Interviewer: The target is a Toprim domain-containing protein from a Candidatus Bathyarchaeota archaeon.

Target sequence: MNGYESRLEEILRLLEKLKERMADGALVIVEGRKDVESLRKLGAVGKILPAKSSGKSLLDALREIERQEVKEAILLMDFDRRGREWTMRLARHLEAMKIRPNLTFWRQLLGLARRDVKDIESLAGYIETLSEKIGKNILNGKQ

Starting binder: MSLKKFLSVDVLMKLLKVIKKAKKKSPEEQKKIIQEAFEIVKKVKDGEKISNEEAQKELEEILKKI

Predicted complex (target, then binder):
């Protein structure tokens, strides 16, 4: 069961780096409002924008991103096919706007969570599940 | 409960450090230490009896003892 500890540690180290990029002024772009709430509960501070909330078009999202006046945008859309398509479209437009798209966290979190996580909201739940399994494995030797 | 409190990254990193250090102790000491650490984080999750910042401080105190 050391696999749960290693997986959790890798995810947490990525989230620490995410927080460092946000402290340096990076904008985080997620799909919806519940993803924003989940990142805040995990301790993220800084700018987070839900690109698809309230029926926003791609153009609406790009205008809102432009208003943030950031130089780096970290893309954390959903971890499915549609989220990948949105990520690639956003990245192309961001480059044209001279905003550096950062897909590193999206790719690495997808790899670490495999197919258990659909979005950032699910990631927060996955992290909780991993921590509970670690606790149970250590304590439940007697329960 | 959809409104359940999540643990911050900082708290979870401290928890992992406690677990790693506890594994170097006897099995009895390990379980006692881990029980104490998980009771602290449970207080954050169970209606926010303490903050994530308070939990981080309490976990740091455990790290100093062990």
């Amino acid at each position: 069961m050391n696999g749960y500890e290693s997986r959790l540690e890798e995810i947490l180290r990525l989230l620490e780096k995410l927080k460092e990029r946000m402290a340096d002024g990076a904008l985080v772009i997620v799909e919806g409002r519940k993803d924003v709430e989940s990142l805040r509960k995990l301790g993220a501070v800084g700018k987070i924008l839900p690109a698809k909330s309230s029926g926003k078009s791609l153009l609406d999202a790009l205008r809102e991103i432009e208003r943030q006046e950031v130089k780096e945008a970290i893309l954390l859309m959903d971890f499915d096919r549609r989220g990948r398509e949105w990520t690639m479209r956003l990245a192309r437009h961001l480059e044209a706007m001279k905003i550096r798209p950062n897909l590193t966290f999206w790719r690495q979190l997808l790899g670490l969570a495999r197919r258990d996580v659909k979005d950032i909201e699910s990631l927060a739940g996955y992290i909780e599940t991993l921590s509970e399994k670690i606790g149970k494995n250590i304590l439940n030797g007697k329960q | 409960m959809s409104l359940k409190k999540f643990l911050s990254v900082d708290v979870l990193m401290k928890l992992l450090k406690v677990i790693k250090k506890a594994k170097k102790k006897s099995p009895e000491e390990q379980k006692k230490i881990i029980q104490e650490a998980f009771e602290i984080v449970k207080k954050v999750k169970d209606g926010e009896k303490i903050s994530n910042e308070e939990a981080q401080k309490e976990l740091e105190e455990i790290l100093k003892k062990i």

Designer: All structures and binding outcomes here are computed predictions, not measurements.

Interviewer: What does V9E/M13R do to the binder?

Designer: V9 touches target L12, L15 and L42, and M13 touches target L12 and E16. The variant scores far below the start. The glutamate forms a salt bridge with target K19 and the arginine with target E16, which apparently cannot replace the lost nonpolar packing and V9's backbone hydrogen bond to L42.

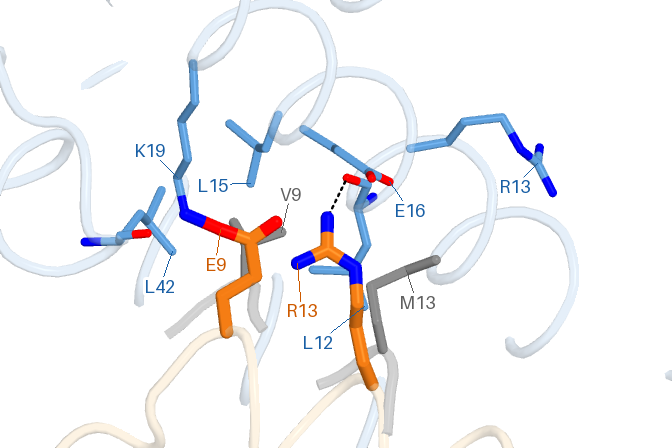
V9E/M13R near target L12, E16, K19 and L42, with old side chains gray, new ones orange and target residues blue. These views use one predicted model apiece and draw its polar contacts as dashes; a bond that most other predictions lack is treated as absent in the text.

Interviewer: And L16H/K45Y?

Designer: L16 rests against target L8 and E9, while K45 pairs with target E128 and E132. This ranks far lower, with no reliable binding pose. Losing either the hydrophobic contact or the charge pairing could be responsible.

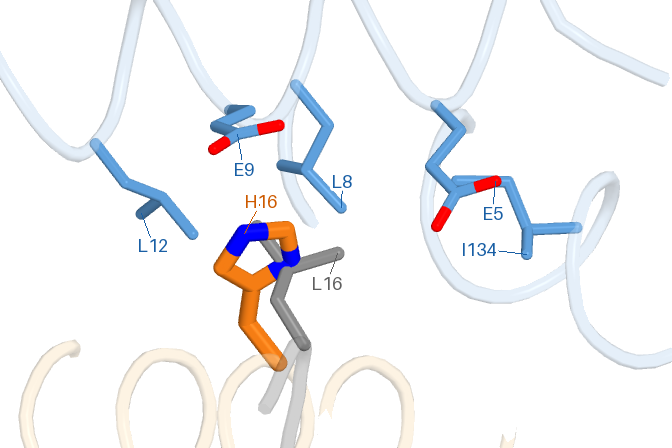
L16H near target L8, E9 and L12.

Interviewer: What about V9W/K45R?

Designer: V9 sits among the target's leucines, and K45 by its two glutamates. The change is predicted to be harmful. Arginine keeps both salt bridges, and tryptophan reaches target L18, K19, G43 and A44 but leaves L12. More contact need not mean a better fit.

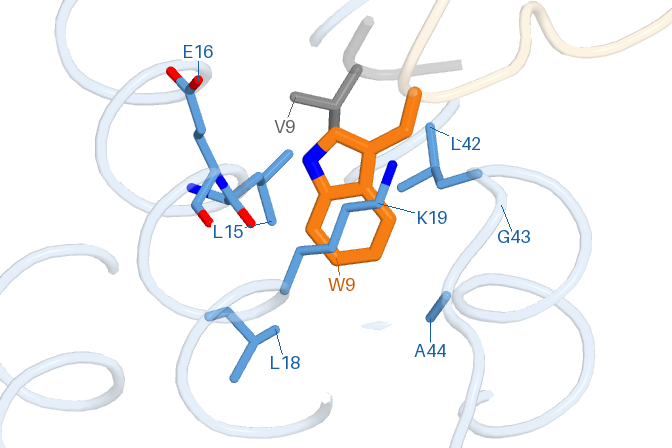
V9W near target L15, L18, K19 and L42.

Interviewer: How does F6M/S8Y fare?

Designer: In the binder's loop, F6 touches target K41 and A124, and S8 grazes target K41, L42 and G43. The variant ranks lower. Methionine keeps the same partners, while tyrosine finds no stable contact, so its bulk probably adds nothing useful.

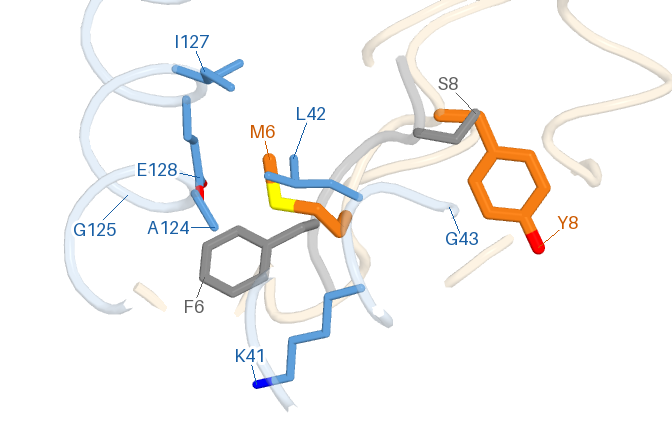
F6M/S8Y near target K41, L42 and A124.

Interviewer: And M13R/Q35K?

Designer: M13 lies against target L12 and E16, and Q35 against target L139. This scores below the start. Lysine still touches L139, whereas arginine pairs with E16 and leaves L12. Binder V9 loses its backbone hydrogen bond and binder D10 its salt bridge to target K19, suggesting that arginine unsettles its neighbours.

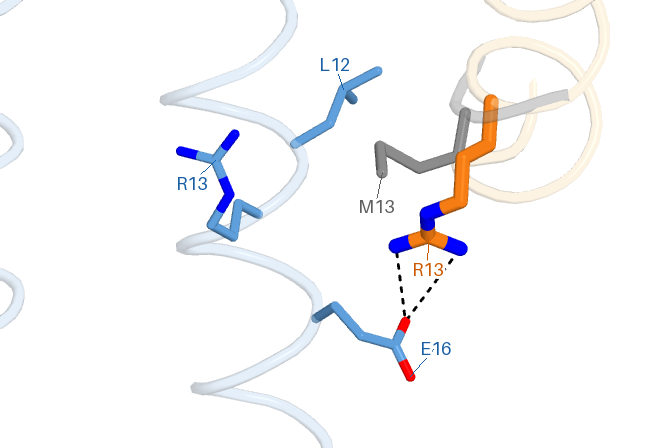
M13R near target L12, R13 and E16.

Interviewer: What happens with Q30H/F38Y?

Designer: On the binder's second helix, Q30 skims target I138 and F38 rests on target G135. The modelled interface improves, making this the running best. Histidine packs against I138, and tyrosine hydrogen-bonds to the backbone of target S131 and G135. Its hydroxyl plausibly anchors the ring, though either substitution may contribute.

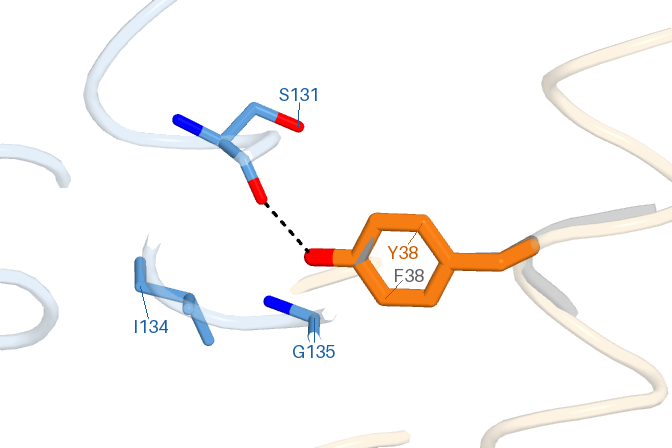
F38Y near target S131, I134 and G135.

Interviewer: From there, K5W/M13V?

Designer: K5 only brushes target E128, while M13 now touches target L12, R13 and E16. This is a far poorer predicted binder, with no dependable pose. Valine may be too short and suits helices less, but tryptophan could also interfere.

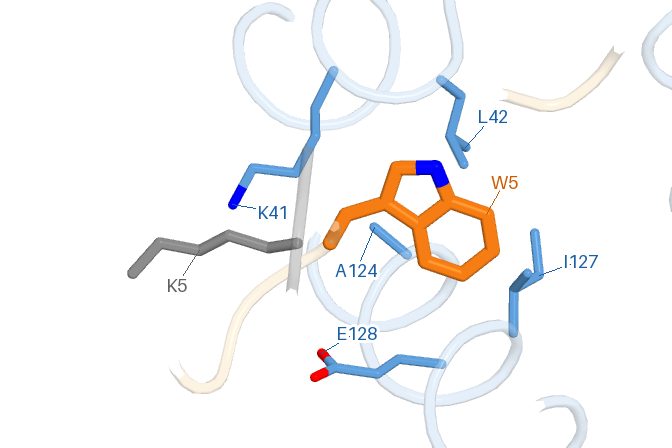
K5W near target K41, A124 and E128.

Interviewer: And K20R/Y38R?

Designer: K20 pairs with target E9, and Y38 holds the target backbone at S131 and G135. The modelled interface deteriorates sharply. R20 keeps its salt bridge, but R38 moves to target I138 and L139. The binder shifts and its V9 loses much of its packing, perhaps because the tyrosine anchor is gone.

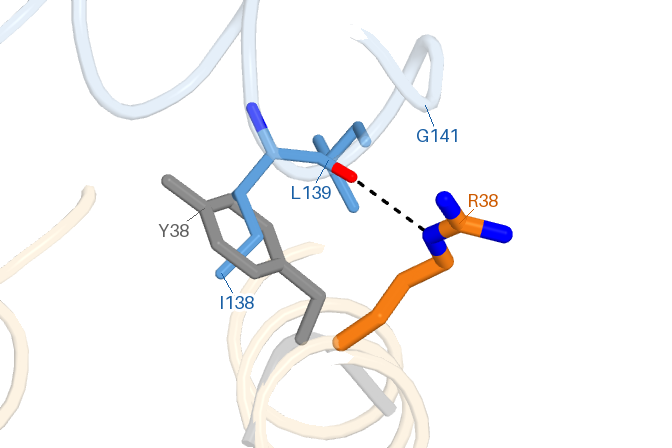
Y38R near target I138 and L139, with the old binder overlaid on the new pose.

Interviewer: What about F6L/I19K?

Designer: F6 touches target K41, and I19 lightly contacts target E5, I134 and I138. The variant ranks far lower. Leucine keeps K41 and adds target E128. The new lysine pairs with E5, while binder K23 loses that salt bridge and binder L16 leaves target L8 and L12. The added charge may compete with existing interactions.

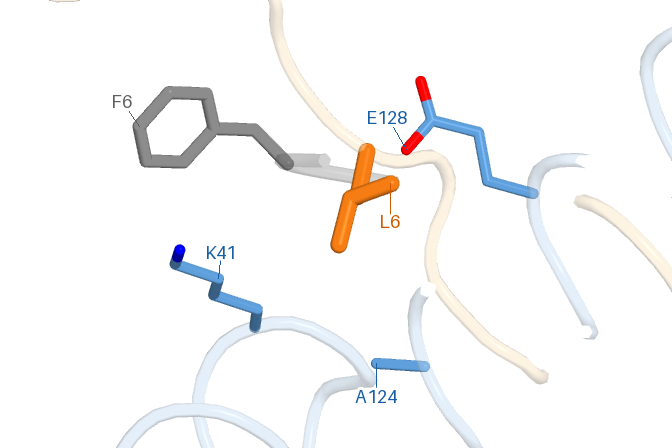
F6L near target K41, A124 and E128.

Interviewer: And I19E/Q35I?

Designer: I19 sits near target E5, I134 and I138, and Q35 touches target L139. This scores far below the running best and yields no trustworthy pose. Glutamate beside an acid and two hydrophobic residues is a plausible cause.

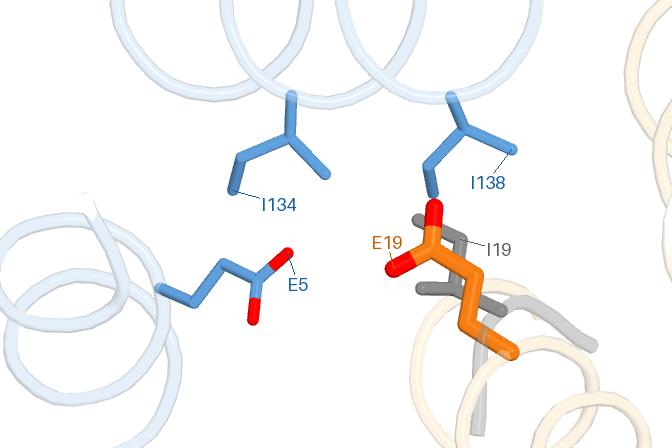
I19E near target E5, I134 and I138.

Interviewer: How does K4N/K45H do?

Designer: K4 grazes target E128 and E132, and K45 forms salt bridges with both. The pair is predicted to be very harmful, leaving the binder's placement uncertain. Removing positive charge probably costs attraction to this acidic patch.

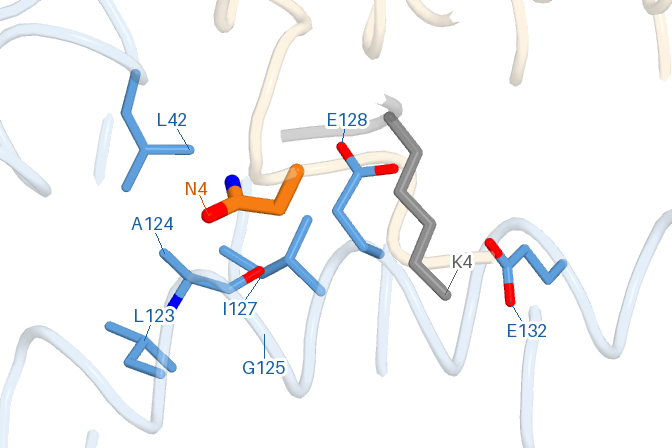
K4N near target E128 and E132, with the variant overlaid on the earlier pose.

Interviewer: And I34V/Q35K?

Designer: I34 contacts target I138 and L139, and Q35 contacts L139. This ranks higher and becomes the running best. Valine keeps both partners with less bulk, while lysine hardly reaches L139. The contacts don't explain the gain, and Q35K also appears in an earlier, lower-ranking variant.

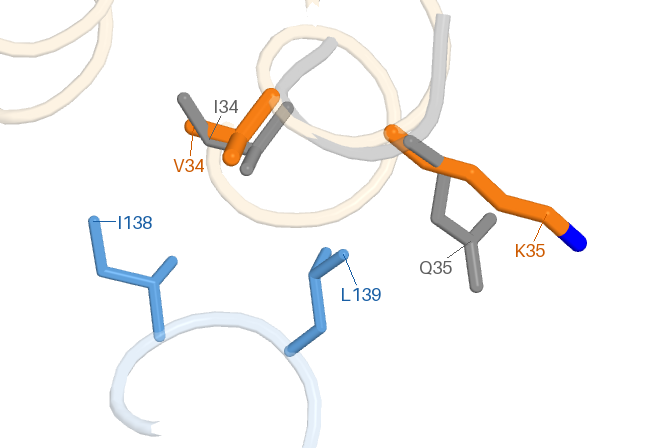
I34V/Q35K near target I138 and L139.

Interviewer: What does H30Q/Y38Q do?

Designer: H30 touches target I138, and Y38 hydrogen-bonds to target S131 and G135. The modelled interface deteriorates greatly. Q30 retains I138, but Q38 turns to target L139 without those bonds, pointing to tyrosine's loss as the likelier cause.

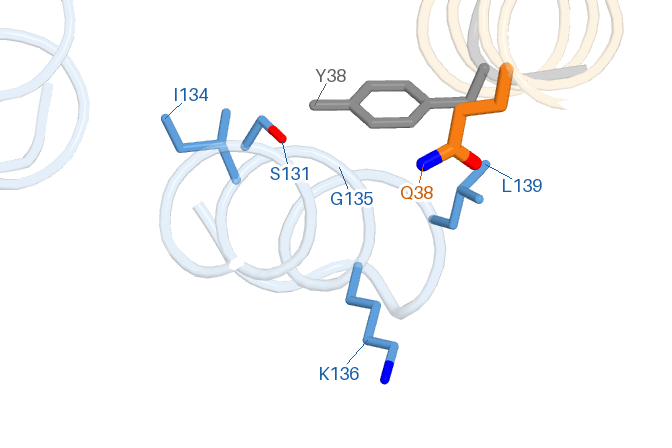
Y38Q near target S131, G135 and L139.

Interviewer: And L12I/V34I?

Designer: Binder L12 meets the target's own L12, and V34 meets target I138 and L139. The variant ranks far lower. I34 keeps its partners, but I12 only skims target L8, L12 and I127, and binder V9 loses packing and its backbone bond. Isoleucine's branching near the backbone may fit poorly at position 12.

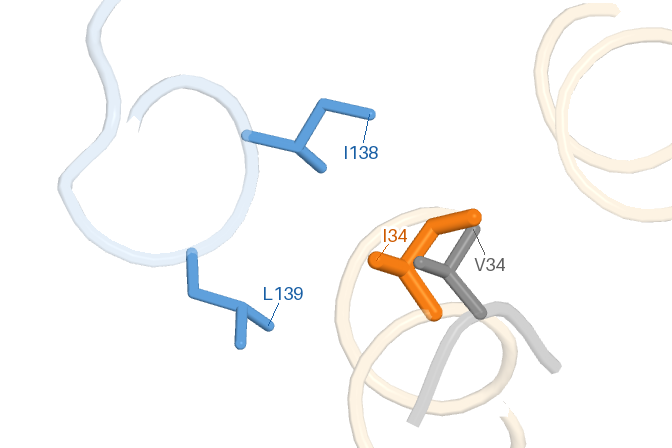
V34I near target I138 and L139.

Interviewer: What about V9Y/K23E?

Designer: V9 nestles against target L12, L15 and L42, while K23 bonds with target N2 and E5. This is a much poorer predicted binder. Tyrosine touches target L12 and E16 but loses L15 and L42, and glutamate faces E5's like charge. Poor fit and repulsion probably both contribute.

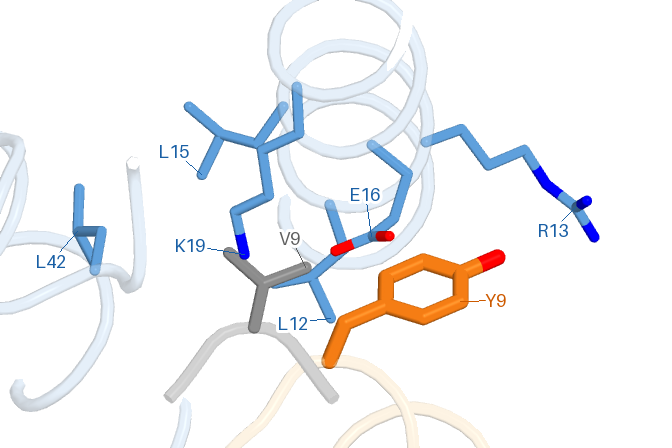
V9Y near target L12, L15, E16 and L42.

Interviewer: And L12Q/V34I?

Designer: Again, the original leucine touches target L12, and the valine target I138 and L139. The result scores far below the running best. I34 keeps those contacts, and glutamine touches target L12 and I127 and hydrogen-bonds to target S131. That bond may not repay burying a polar group.

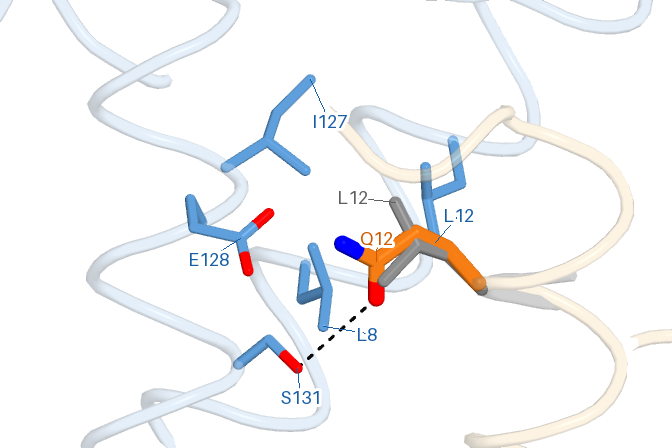
L12Q near target L12, I127 and S131.

Interviewer: How about L12Y/Y38H?

Designer: The leucine contacts target L12, and Y38 bonds to the target backbone. This is predicted to be strongly harmful. Y12 spreads across target L12, I127, E128 and S131, while histidine scarcely reaches target S131 and G135. Crowding, lost hydrogen bonds or both could explain it.

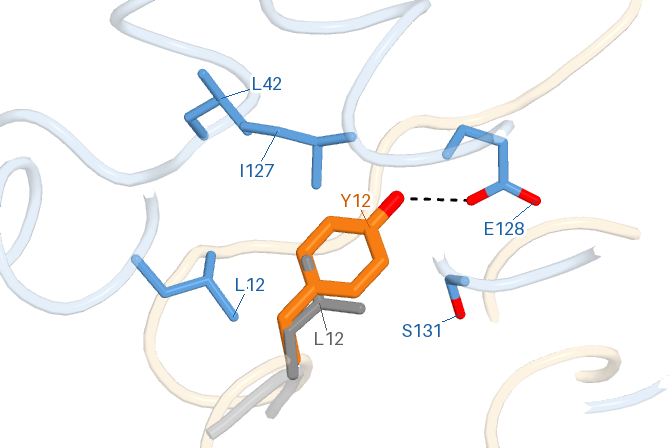
L12Y near target L12, I127, E128 and S131.

Interviewer: And F6I/S8T?

Designer: F6 lies against target K41 and A124, and S8 brushes target K41 and L42. The variant scores above the running best and replaces it. Isoleucine contacts target K41 and L42, and threonine target L42 and G43. These compact, branched residues may seat the loop more snugly around L42.

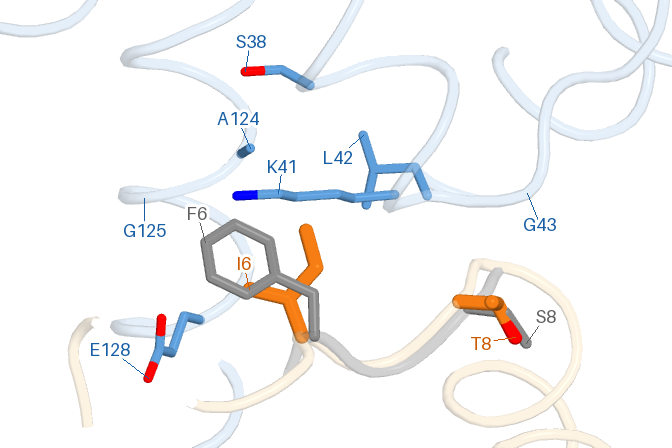
F6I/S8T near target K41, L42 and G43.

Interviewer: What about L12V/V34M?

Designer: The leucine meets target L12, and V34 meets target I138 and L139. This ranks far lower. The pose changes, with V12 on target S131, M34 on target Q143 and the binder's loop losing contacts with target K41 and L42. Altering both side-chain lengths probably disrupts the hydrophobic fit.

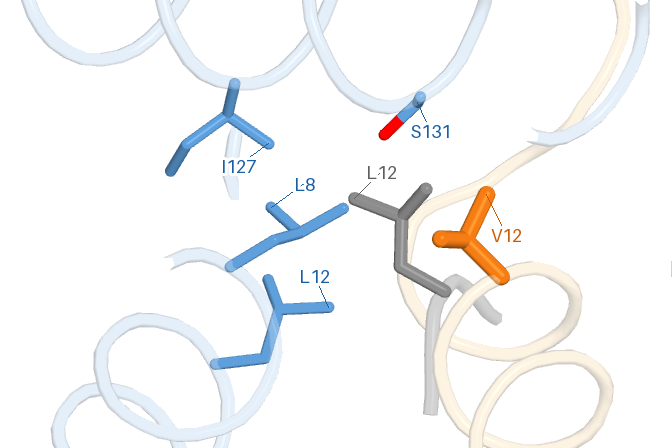
L12V near target L8, L12, I127 and S131.

Interviewer: Which design ranks highest overall?

Designer: The one carrying F6I/S8T/Q30H/I34V/Q35K/F38Y, a far better predicted binder than the start, with a confidently modelled interface.

Its sequence: MSLKKILTVDVLMKLLKVIKKAKKKSPEEHKKIVKEAYEIVKKVKDGEKISNEEAQKELEEILKKI

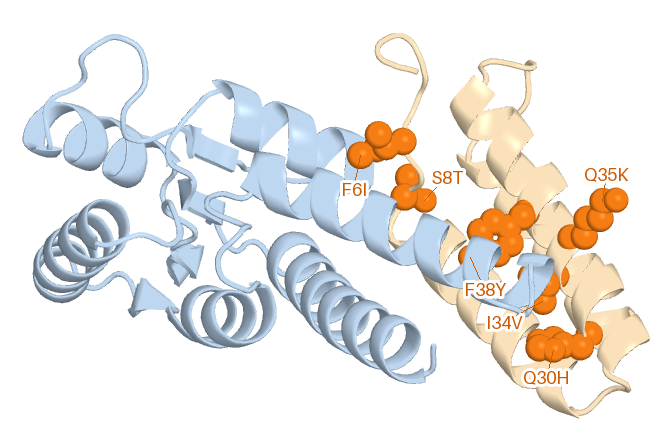
The final complex, with the target pale blue, the binder pale orange and side chains that differ from the start as orange spheres.

Interviewer: What does this target want from a binder?

Designer: Substitutions come in pairs here, so individual preferences are inferred. The predictions favor a nonpolar face on the binder's first helix, with V9, L12, M13 and L16 covering target L8, L12, L15 and L42, and compact I6 and T8 in the adjoining loop. On the second helix, they favor a small hydrophobic V34 against target I138 and L139, and Y38 hydrogen-bonding to the backbone of target S131 and G135. Complementary charges surround this core: binder D10, K20 and K23 pair with target K19, E9 and E5 respectively, and binder K45 with target E128 and E132.

On the binder, the predictions disfavor charge at 9, 13 or 19, large rings at 9, replacing L12 or Y38, and removing positive charge at 23 or 45. A new salt bridge does not appear to compensate for disturbed hydrophobic packing.